# Mutating a minibinder against acylphosphatase

An arginine projects from a strand of acylphosphatase, placing a positive charge beside a hydrophobic patch where helix meets sheet. A 94-residue minibinder covers this site, mainly with its fourth helix. All structures and binding effects here are computed, and none has been tested by experiment.

Target sequence: MFDFLSKKDRTPPALPQGTERRRYIITGQVQGVGFRYRARYAAQTLDLTGWVQNEDDGSVTLEVQGDPDKFISLFAMIQKSDYIQITGIRSKNIPPDPWERGFSVKGY

Starting binder: NKEKVELVESLKKEIVKQVKKSKDKKDKKEKSAKVKELYKLLKELKGLVKKGADLETIKKYLQKIMKVVKKMPNKEIREDIIIRLQSVLKQLKK

Structure prediction before any mutation:
């Protein structure tokens, strides 16, 4: 019996009730203006997990997981910067990841 | 100023587009009532912008629109519109 099969059978940690995960595609003045680092700071402050990544087309992909009532607050914190301007945004709910810890800024 | 008027017009177009996308067959009754209220506020906002209303009046109407949007049933569209409204309100403070 191989360890990789037993890892797939493990019970994931329980997530708090009401935990949601959302993926955002964000366009505007959002790269090279501190967006990713503000997103990490905001997520850490709000106790949210996930990641943020610059895309080659100039957009930013942001996945965030936690209490969905905090997701609007996350964007309010990010948008305190005068250099960040969101001109378009799309989102969808995706399955939560019960193994995820912390919030990561992904490189190129 | 013309840039702020264009910003409001772009926002109105985006809200109308997002509401049209959210017209699936579920929640027809309640969604229709809230959509009617939203369109009434957008129409009033367009009239205020056309008349050259001051920025405080425009900001008040954007806050009314945000309150209505927060009650819309499609969470993803609701949040997308709210985030964009936050951006517009921030830009109007400058």

Binder Glu79 forms a salt bridge with that arginine, target Arg22, while binder Ile83 rests on target Ile72, Phe75 and Ile89. Further along, binder Ser87 and Lys90 hydrogen-bond to the target backbone. Each candidate mutates the current lead, initially this starting binder.

## Candidate 1: Lys75 to Arg

Binder Lys75 pairs with target Glu20 and lies near the positive target Arg22. With arginine here, predicted affinity is essentially unchanged. The salt bridge disappears while the like charges stay close, suggesting that this bridge contributes little. The mutation is not kept.

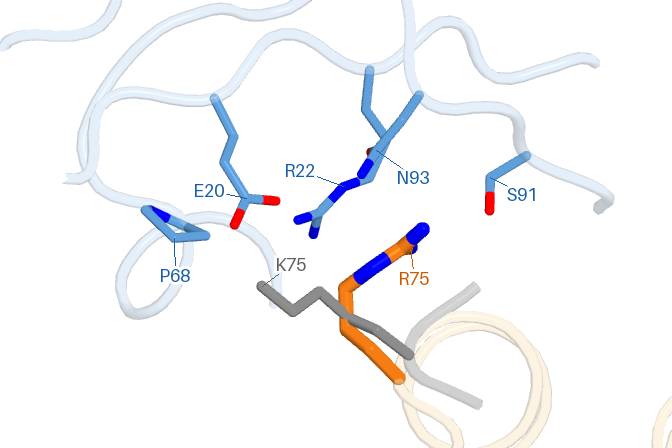
Lys75 to Arg, with the old side chain gray, the new one orange, and target residues including Glu20 and Arg22 blue. In every panel, a dashed line is a polar contact in that particular model; the discussion ignores those that don't recur across predictions.

## Candidate 2: Glu14 to Met, Ile82 to Ala, Gln86 to Arg, Gln91 to Leu

Binder Ile82 touches target Ile72, and binder Gln86 meets target Ala76 and Gln79. The other two residues only graze the target. Predicted affinity decreases.

Binder Ala82 still reaches target Ile72, and binder Arg86 preserves a hydrogen bond to target Gln79, but binder Asp80 loses its bond to the target Ser91 backbone. That loss or alanine's smaller surface may contribute.

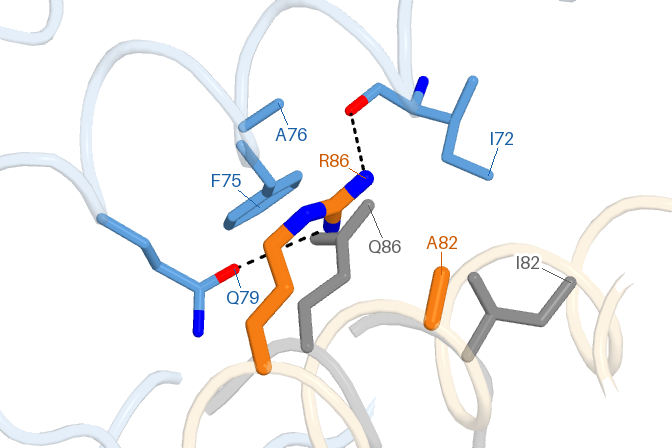
Gln86 to Arg and Ile82 to Ala beside target Ile72, Ala76 and Gln79.

## Candidate 3: Glu79 to Asp, Asp80 to Tyr, Ile83 to Met, Gln91 to Leu

Binder Glu79 engages target Arg22 and Tyr24, binder Asp80 bonds to target Ser91, and binder Ile83 covers the hydrophobic patch. Binder Gln91 is peripheral. Predicted affinity is far lower, and the binder cannot be placed reliably. Reshaping three central side chains probably spoils the fit, though no single mutation can be blamed.

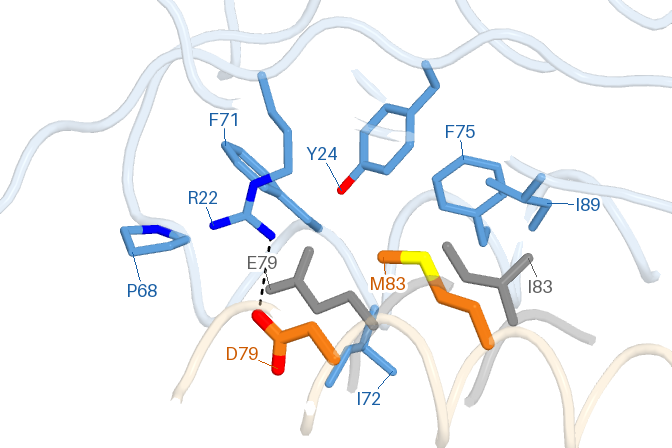
Ile83 to Met and Glu79 to Asp near target Arg22, Ile72 and Phe75.

## Candidate 4: Arg84 to Leu

Binder Arg84 lies against target Thr87 and hydrogen-bonds to its backbone. Leucine is predicted to boost binding, and this candidate becomes the current lead.

The hydrogen bond goes, but leucine spreads across target Thr87, Gly88 and Ile89. Glycine has no side chain to cover the strand, so a compact nonpolar partner may settle there better than a long, charged one.

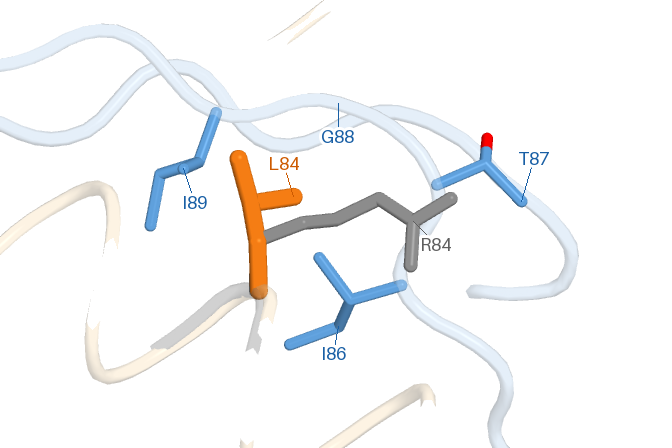
Arg84 to Leu alongside target Thr87, Gly88 and Ile89.

## Candidate 5: Ile83 to Trp

Binder Ile83 sits among target Ile72, Phe75 and Ile89. Predicted affinity decreases sharply with tryptophan, and no dependable binding arrangement emerges. Both side chains are hydrophobic, so the likely problem is an indole ring too bulky for the space between the target's helix and strand.

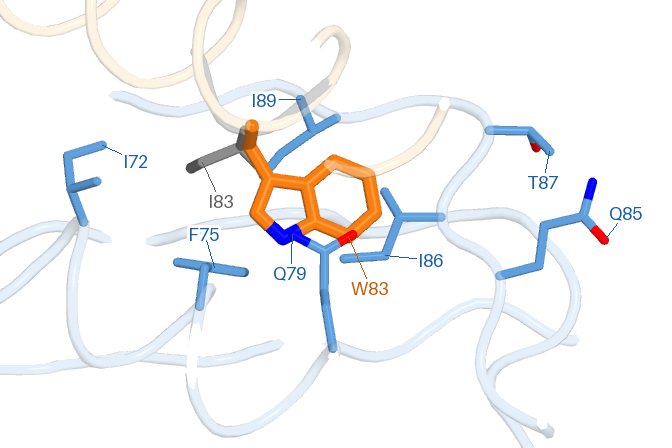
Ile83 to Trp, overlaid on the earlier pose, with target Ile72, Phe75 and Ile89.

## Candidate 6: Glu79 to Gln, Ile83 to Val, Ser87 to Leu, Lys90 to Ile

Binder Glu79 and Ile83 hold the target's arginine and hydrophobic patch. Binder Ser87 bonds to the backbone of target Ile86, and binder Lys90 to that of target Gln79, Ser81 and Ile84. Together, the mutations are predicted to diminish binding.

The binder shifts. Its Val83 and Leu87 both reach the patch, but the salt bridge and those backbone bonds vanish. Extra nonpolar contact apparently cannot replace the polar anchors.

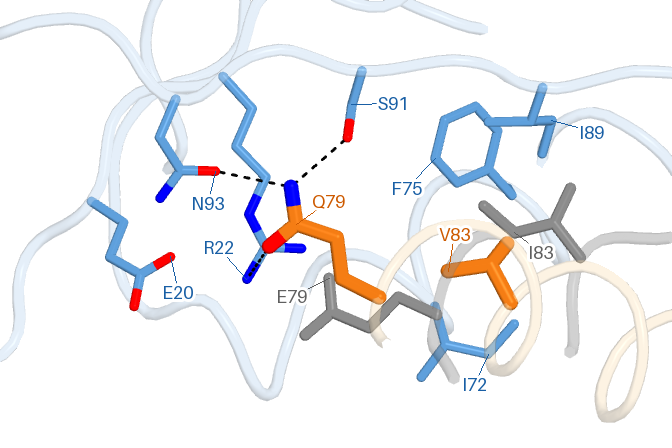
Ile83 to Val and Glu79 to Gln with target Arg22, Ile72 and Phe75.

## Candidate 7: Ser10 to Lys

Ser10, on the binder's first helix, has no lasting target contact. Lysine leaves predicted affinity about the same. It reaches target Thr87, but this contact at the rim seems to add little, and serine stays.

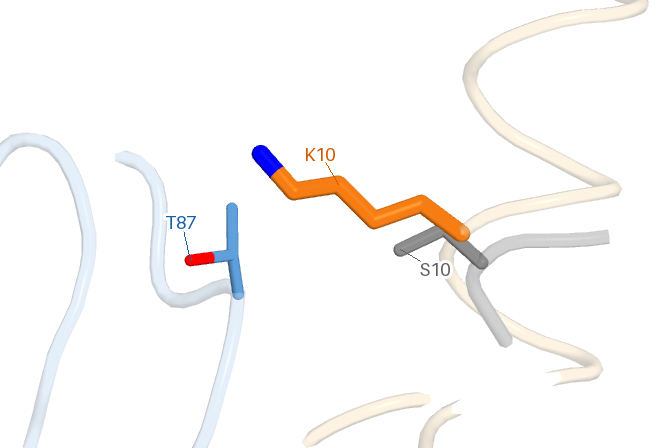
Ser10 to Lys near target Thr87.

## Candidate 8: Gln18 to Trp, Glu76 to Asp, Glu79 to Val, Lys90 to Ser

Binder Gln18 bonds to the target Ile89 backbone, while binder Glu76 only brushes the site. Binder Glu79 and Lys90 supply the arginine pairing and further backbone bonds. Predicted affinity is much lower, with no trustworthy model of the complex. Losing several polar anchors at once is a plausible cause.

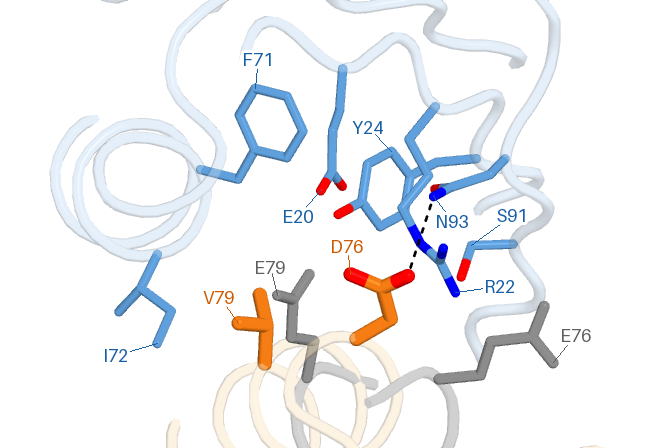
Glu76 to Asp and Glu79 to Val beside target Arg22, Tyr24 and Asn93.

## Candidate 9: Glu14 to Arg, Lys75 to Gln, Ile82 to Thr, Gln91 to Leu

These binder residues contact target Gly88, Glu20, Ile72 and Gln85, respectively. The combination lowers predicted affinity.

Binder Arg14 gains a bond to the target Ile89 backbone, but the salt bridge to target Glu20 and the hydrogen bond to target Gln85 disappear. Threonine also brings a polar group toward target Ile72. Several small costs may outweigh the gain.

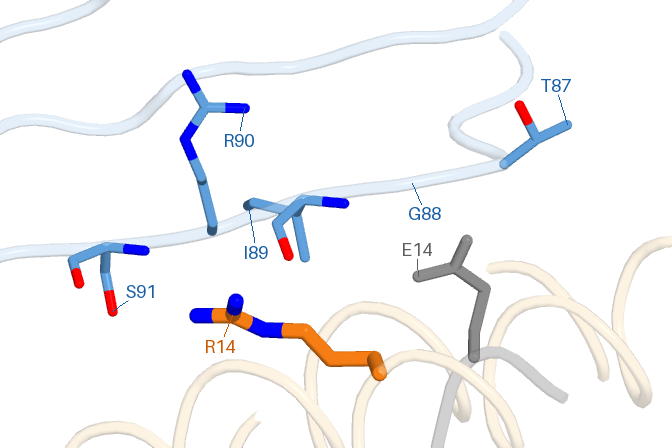
Glu14 to Arg with target Gly88, Ile89 and Arg90.

## Candidate 10: Asp80 to Asn

Binder Asp80 rests on target Ile89 and hydrogen-bonds to both the side chain and backbone of target Ser91. Predicted affinity increases, making this the current lead.

Asparagine retains the packing and side-chain bond but loses the backbone bond, while binder Lys94 gains contacts with target Asp82. A neutral amide may cost less to shield from water than a carboxylate without a salt bridge.

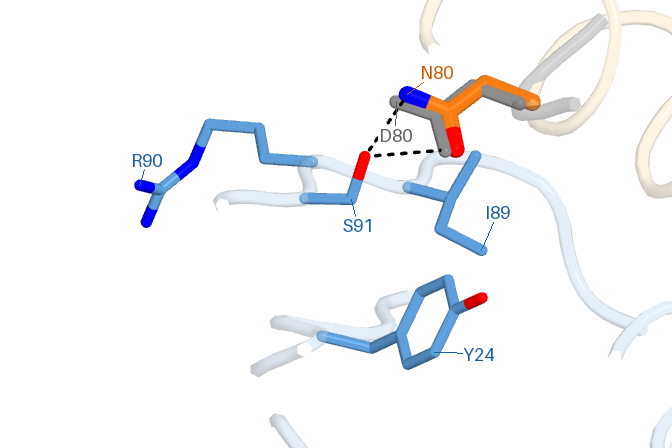
Asp80 to Asn facing target Ile89 and Ser91.

## Candidate 11: Glu76 to Leu, Glu79 to Trp, Asn80 to Thr, Gln91 to Phe

Binder Glu76 skims target Ser91, to which binder Asn80 bonds. Binder Glu79 pairs with target Arg22, and binder Gln91 touches target Gln85. Predicted affinity falls steeply, leaving the binder's placement uncertain. Replacing the arginine's acidic partner with a bulky ring is one possible reason.

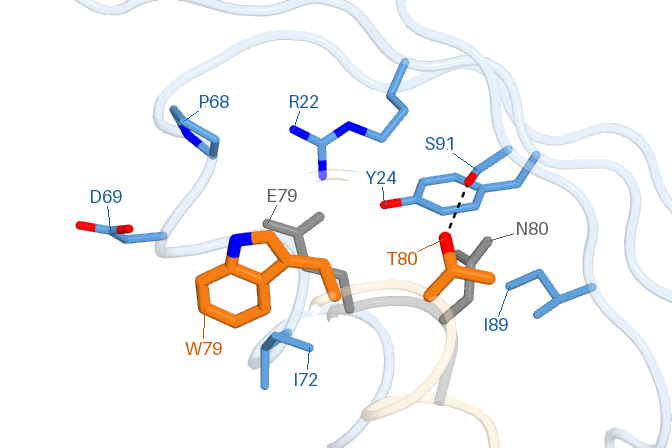
Glu79 to Trp and Asn80 to Thr near target Arg22, Ile72 and Ser91.

## Candidate 12: Ser10 to Lys

With asparagine now at binder position 80, binder Ser10 still lacks a stable partner. Predicted affinity hardly moves. Lysine again meets target Thr87 without evident benefit and is not carried forward.

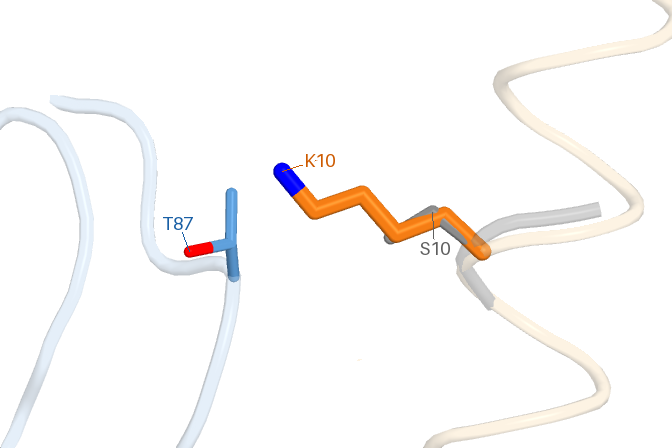
Ser10 to Lys beside target Thr87.

## Candidate 13: Lys75 to Arg

Binder Lys75 still pairs with target Glu20, close to target Arg22. The mutation makes no appreciable difference to predicted affinity. This time arginine turns toward target Pro68 and Asp69, exchanging one salt bridge for another, perhaps of similar value. The current lead stands.

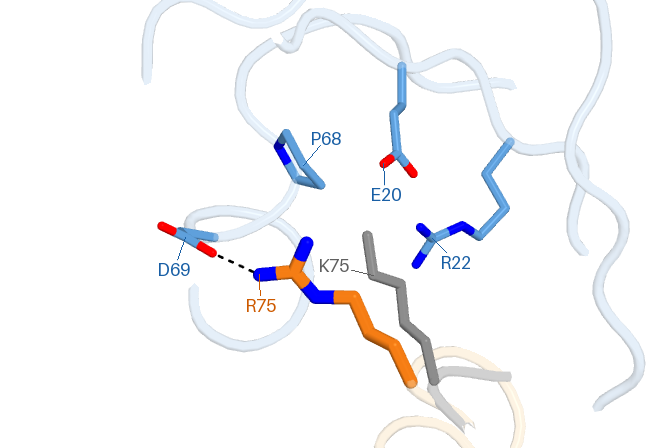
Lys75 to Arg among target Glu20, Arg22, Pro68 and Asp69.

## Candidate 14: Lys21 to Glu, Lys34 to Ile, Lys75 to Arg, Glu76 to Pro

Binder Lys21 lies near the like charge of target Arg90, and binder Lys34 has no persistent contact. Binder Lys75 pairs with target Glu20, while binder Glu76 grazes target Ser91. Predicted affinity is higher, and all four mutations enter the current lead.

Binder Glu21 removes a likely repulsion, and binder Ile34 remains outside the interface. Binder Arg75 bonds to the target Pro68 backbone and pairs with target Asp69. Binder Pro76 leans on target Arg22 and may steady the start of its own helix. Arginine alone makes little difference, so the gain probably needs at least one accompanying mutation.

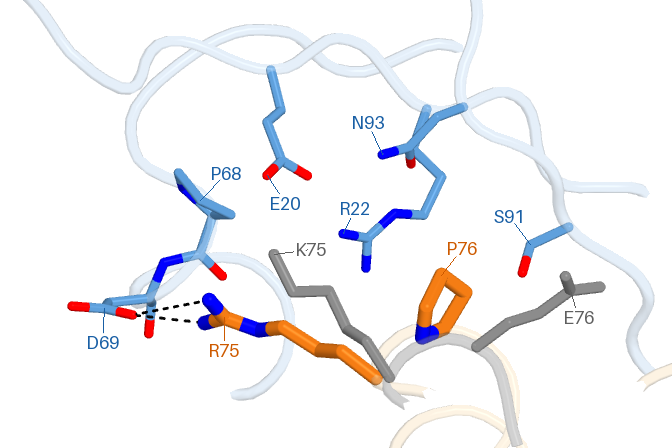
Lys75 to Arg and Glu76 to Pro with target Arg22, Pro68 and Asp69.

## Candidate 15: Glu79 to Tyr

Binder Glu79 pairs with target Arg22 and touches target Ile72. Tyrosine is predicted to diminish binding. It contacts target Phe71 and Ile72 and bonds to the target Pro68 backbone, but the salt bridge is gone. Binder Arg75 also swaps partners, and binder Ile83 loses target Ile72. Both lost charge and disturbed neighbors probably matter.

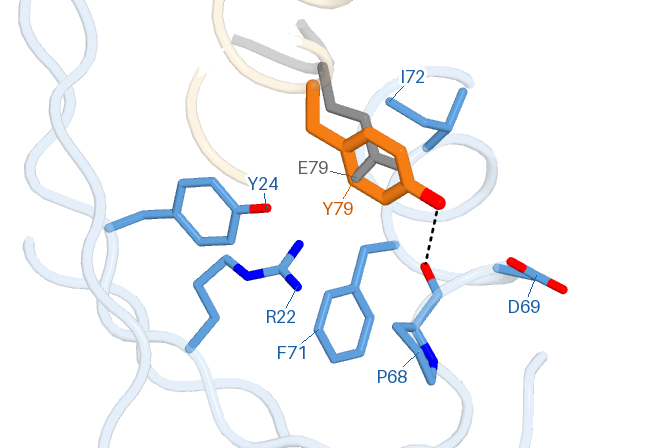
Glu79 to Tyr amid target Arg22, Pro68, Phe71 and Ile72.

## Candidate 16: Gln86 to His

Binder Gln86 now makes only glancing contact with target Ile72 and Gln79. Predicted affinity holds roughly steady. Histidine scarcely reaches target Gln79, suggesting that this position now bears little load. Glutamine is retained.

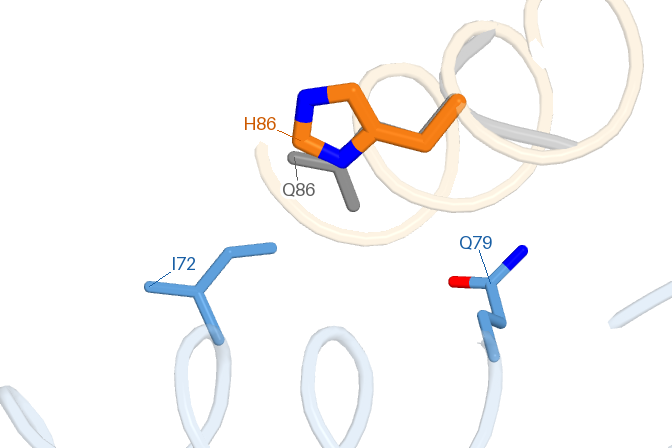
Gln86 to His near target Ile72 and Gln79.

## Candidate 17: Glu14 to Ser, Arg75 to Gln, Asn80 to Phe, Leu84 to Phe

Binder Glu14, Asn80 and Leu84 line the target strand from Thr87 to Ser91, while binder Arg75 pairs with target Asp69. Predicted affinity decreases greatly.

That salt bridge disappears, and binder Ser14 loses touch with the target. Binder Phe80 cannot hydrogen-bond to target Ser91, and binder Phe84 touches only target Thr87. The rings may fit the strand poorly, though their effects are not isolated.

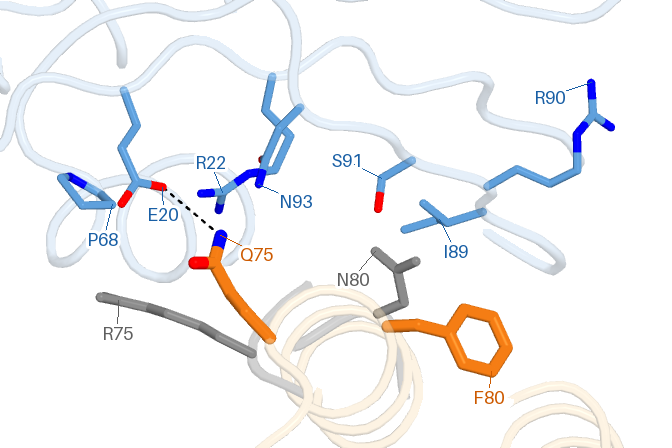
Arg75 to Gln and Asn80 to Phe with target Arg22, Ile89 and Ser91.

## The final design

Candidate 14 is the best overall, with a confidently modeled interface and far higher predicted affinity than the starting binder. It carries Lys21 to Glu, Lys34 to Ile, Lys75 to Arg, Glu76 to Pro, Asp80 to Asn and Arg84 to Leu.

Final binder: NKEKVELVESLKKEIVKQVKESKDKKDKKEKSAIVKELYKLLKELKGLVKKGADLETIKKYLQKIMKVVKKMPNRPIRENIIILLQSVLKQLKK

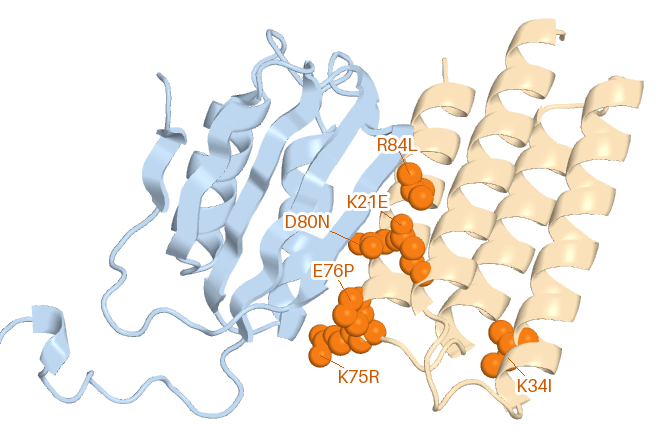
The final complex, with the target pale blue, the binder pale orange and mutated side chains as orange spheres.

## What this target wants

The predictions favor a helix with a compact nonpolar center: binder Ile83 against target Ile72, Phe75, Ile86 and Ile89, and binder Leu84 over target Gly88. Beside these, they favor an acid at binder position 79 for target Arg22 and a neutral amide at binder position 80 for target Ser91.

Binder Gln18, Ser87 and Lys90 hydrogen-bond to the target backbone and appear worth preserving, although they are only changed in groups. Binder Glu21, Ile34, Arg75 and Pro76 are supported only as a set, while the substitutions at binder positions 10 and 86 made alone offer little.

The predictions argue against tryptophan at binder position 83, tyrosine at 79 and, less certainly, aromatic rings at 80 and 84. They favor moderately sized side chains that fill the site while leaving its polar anchors intact.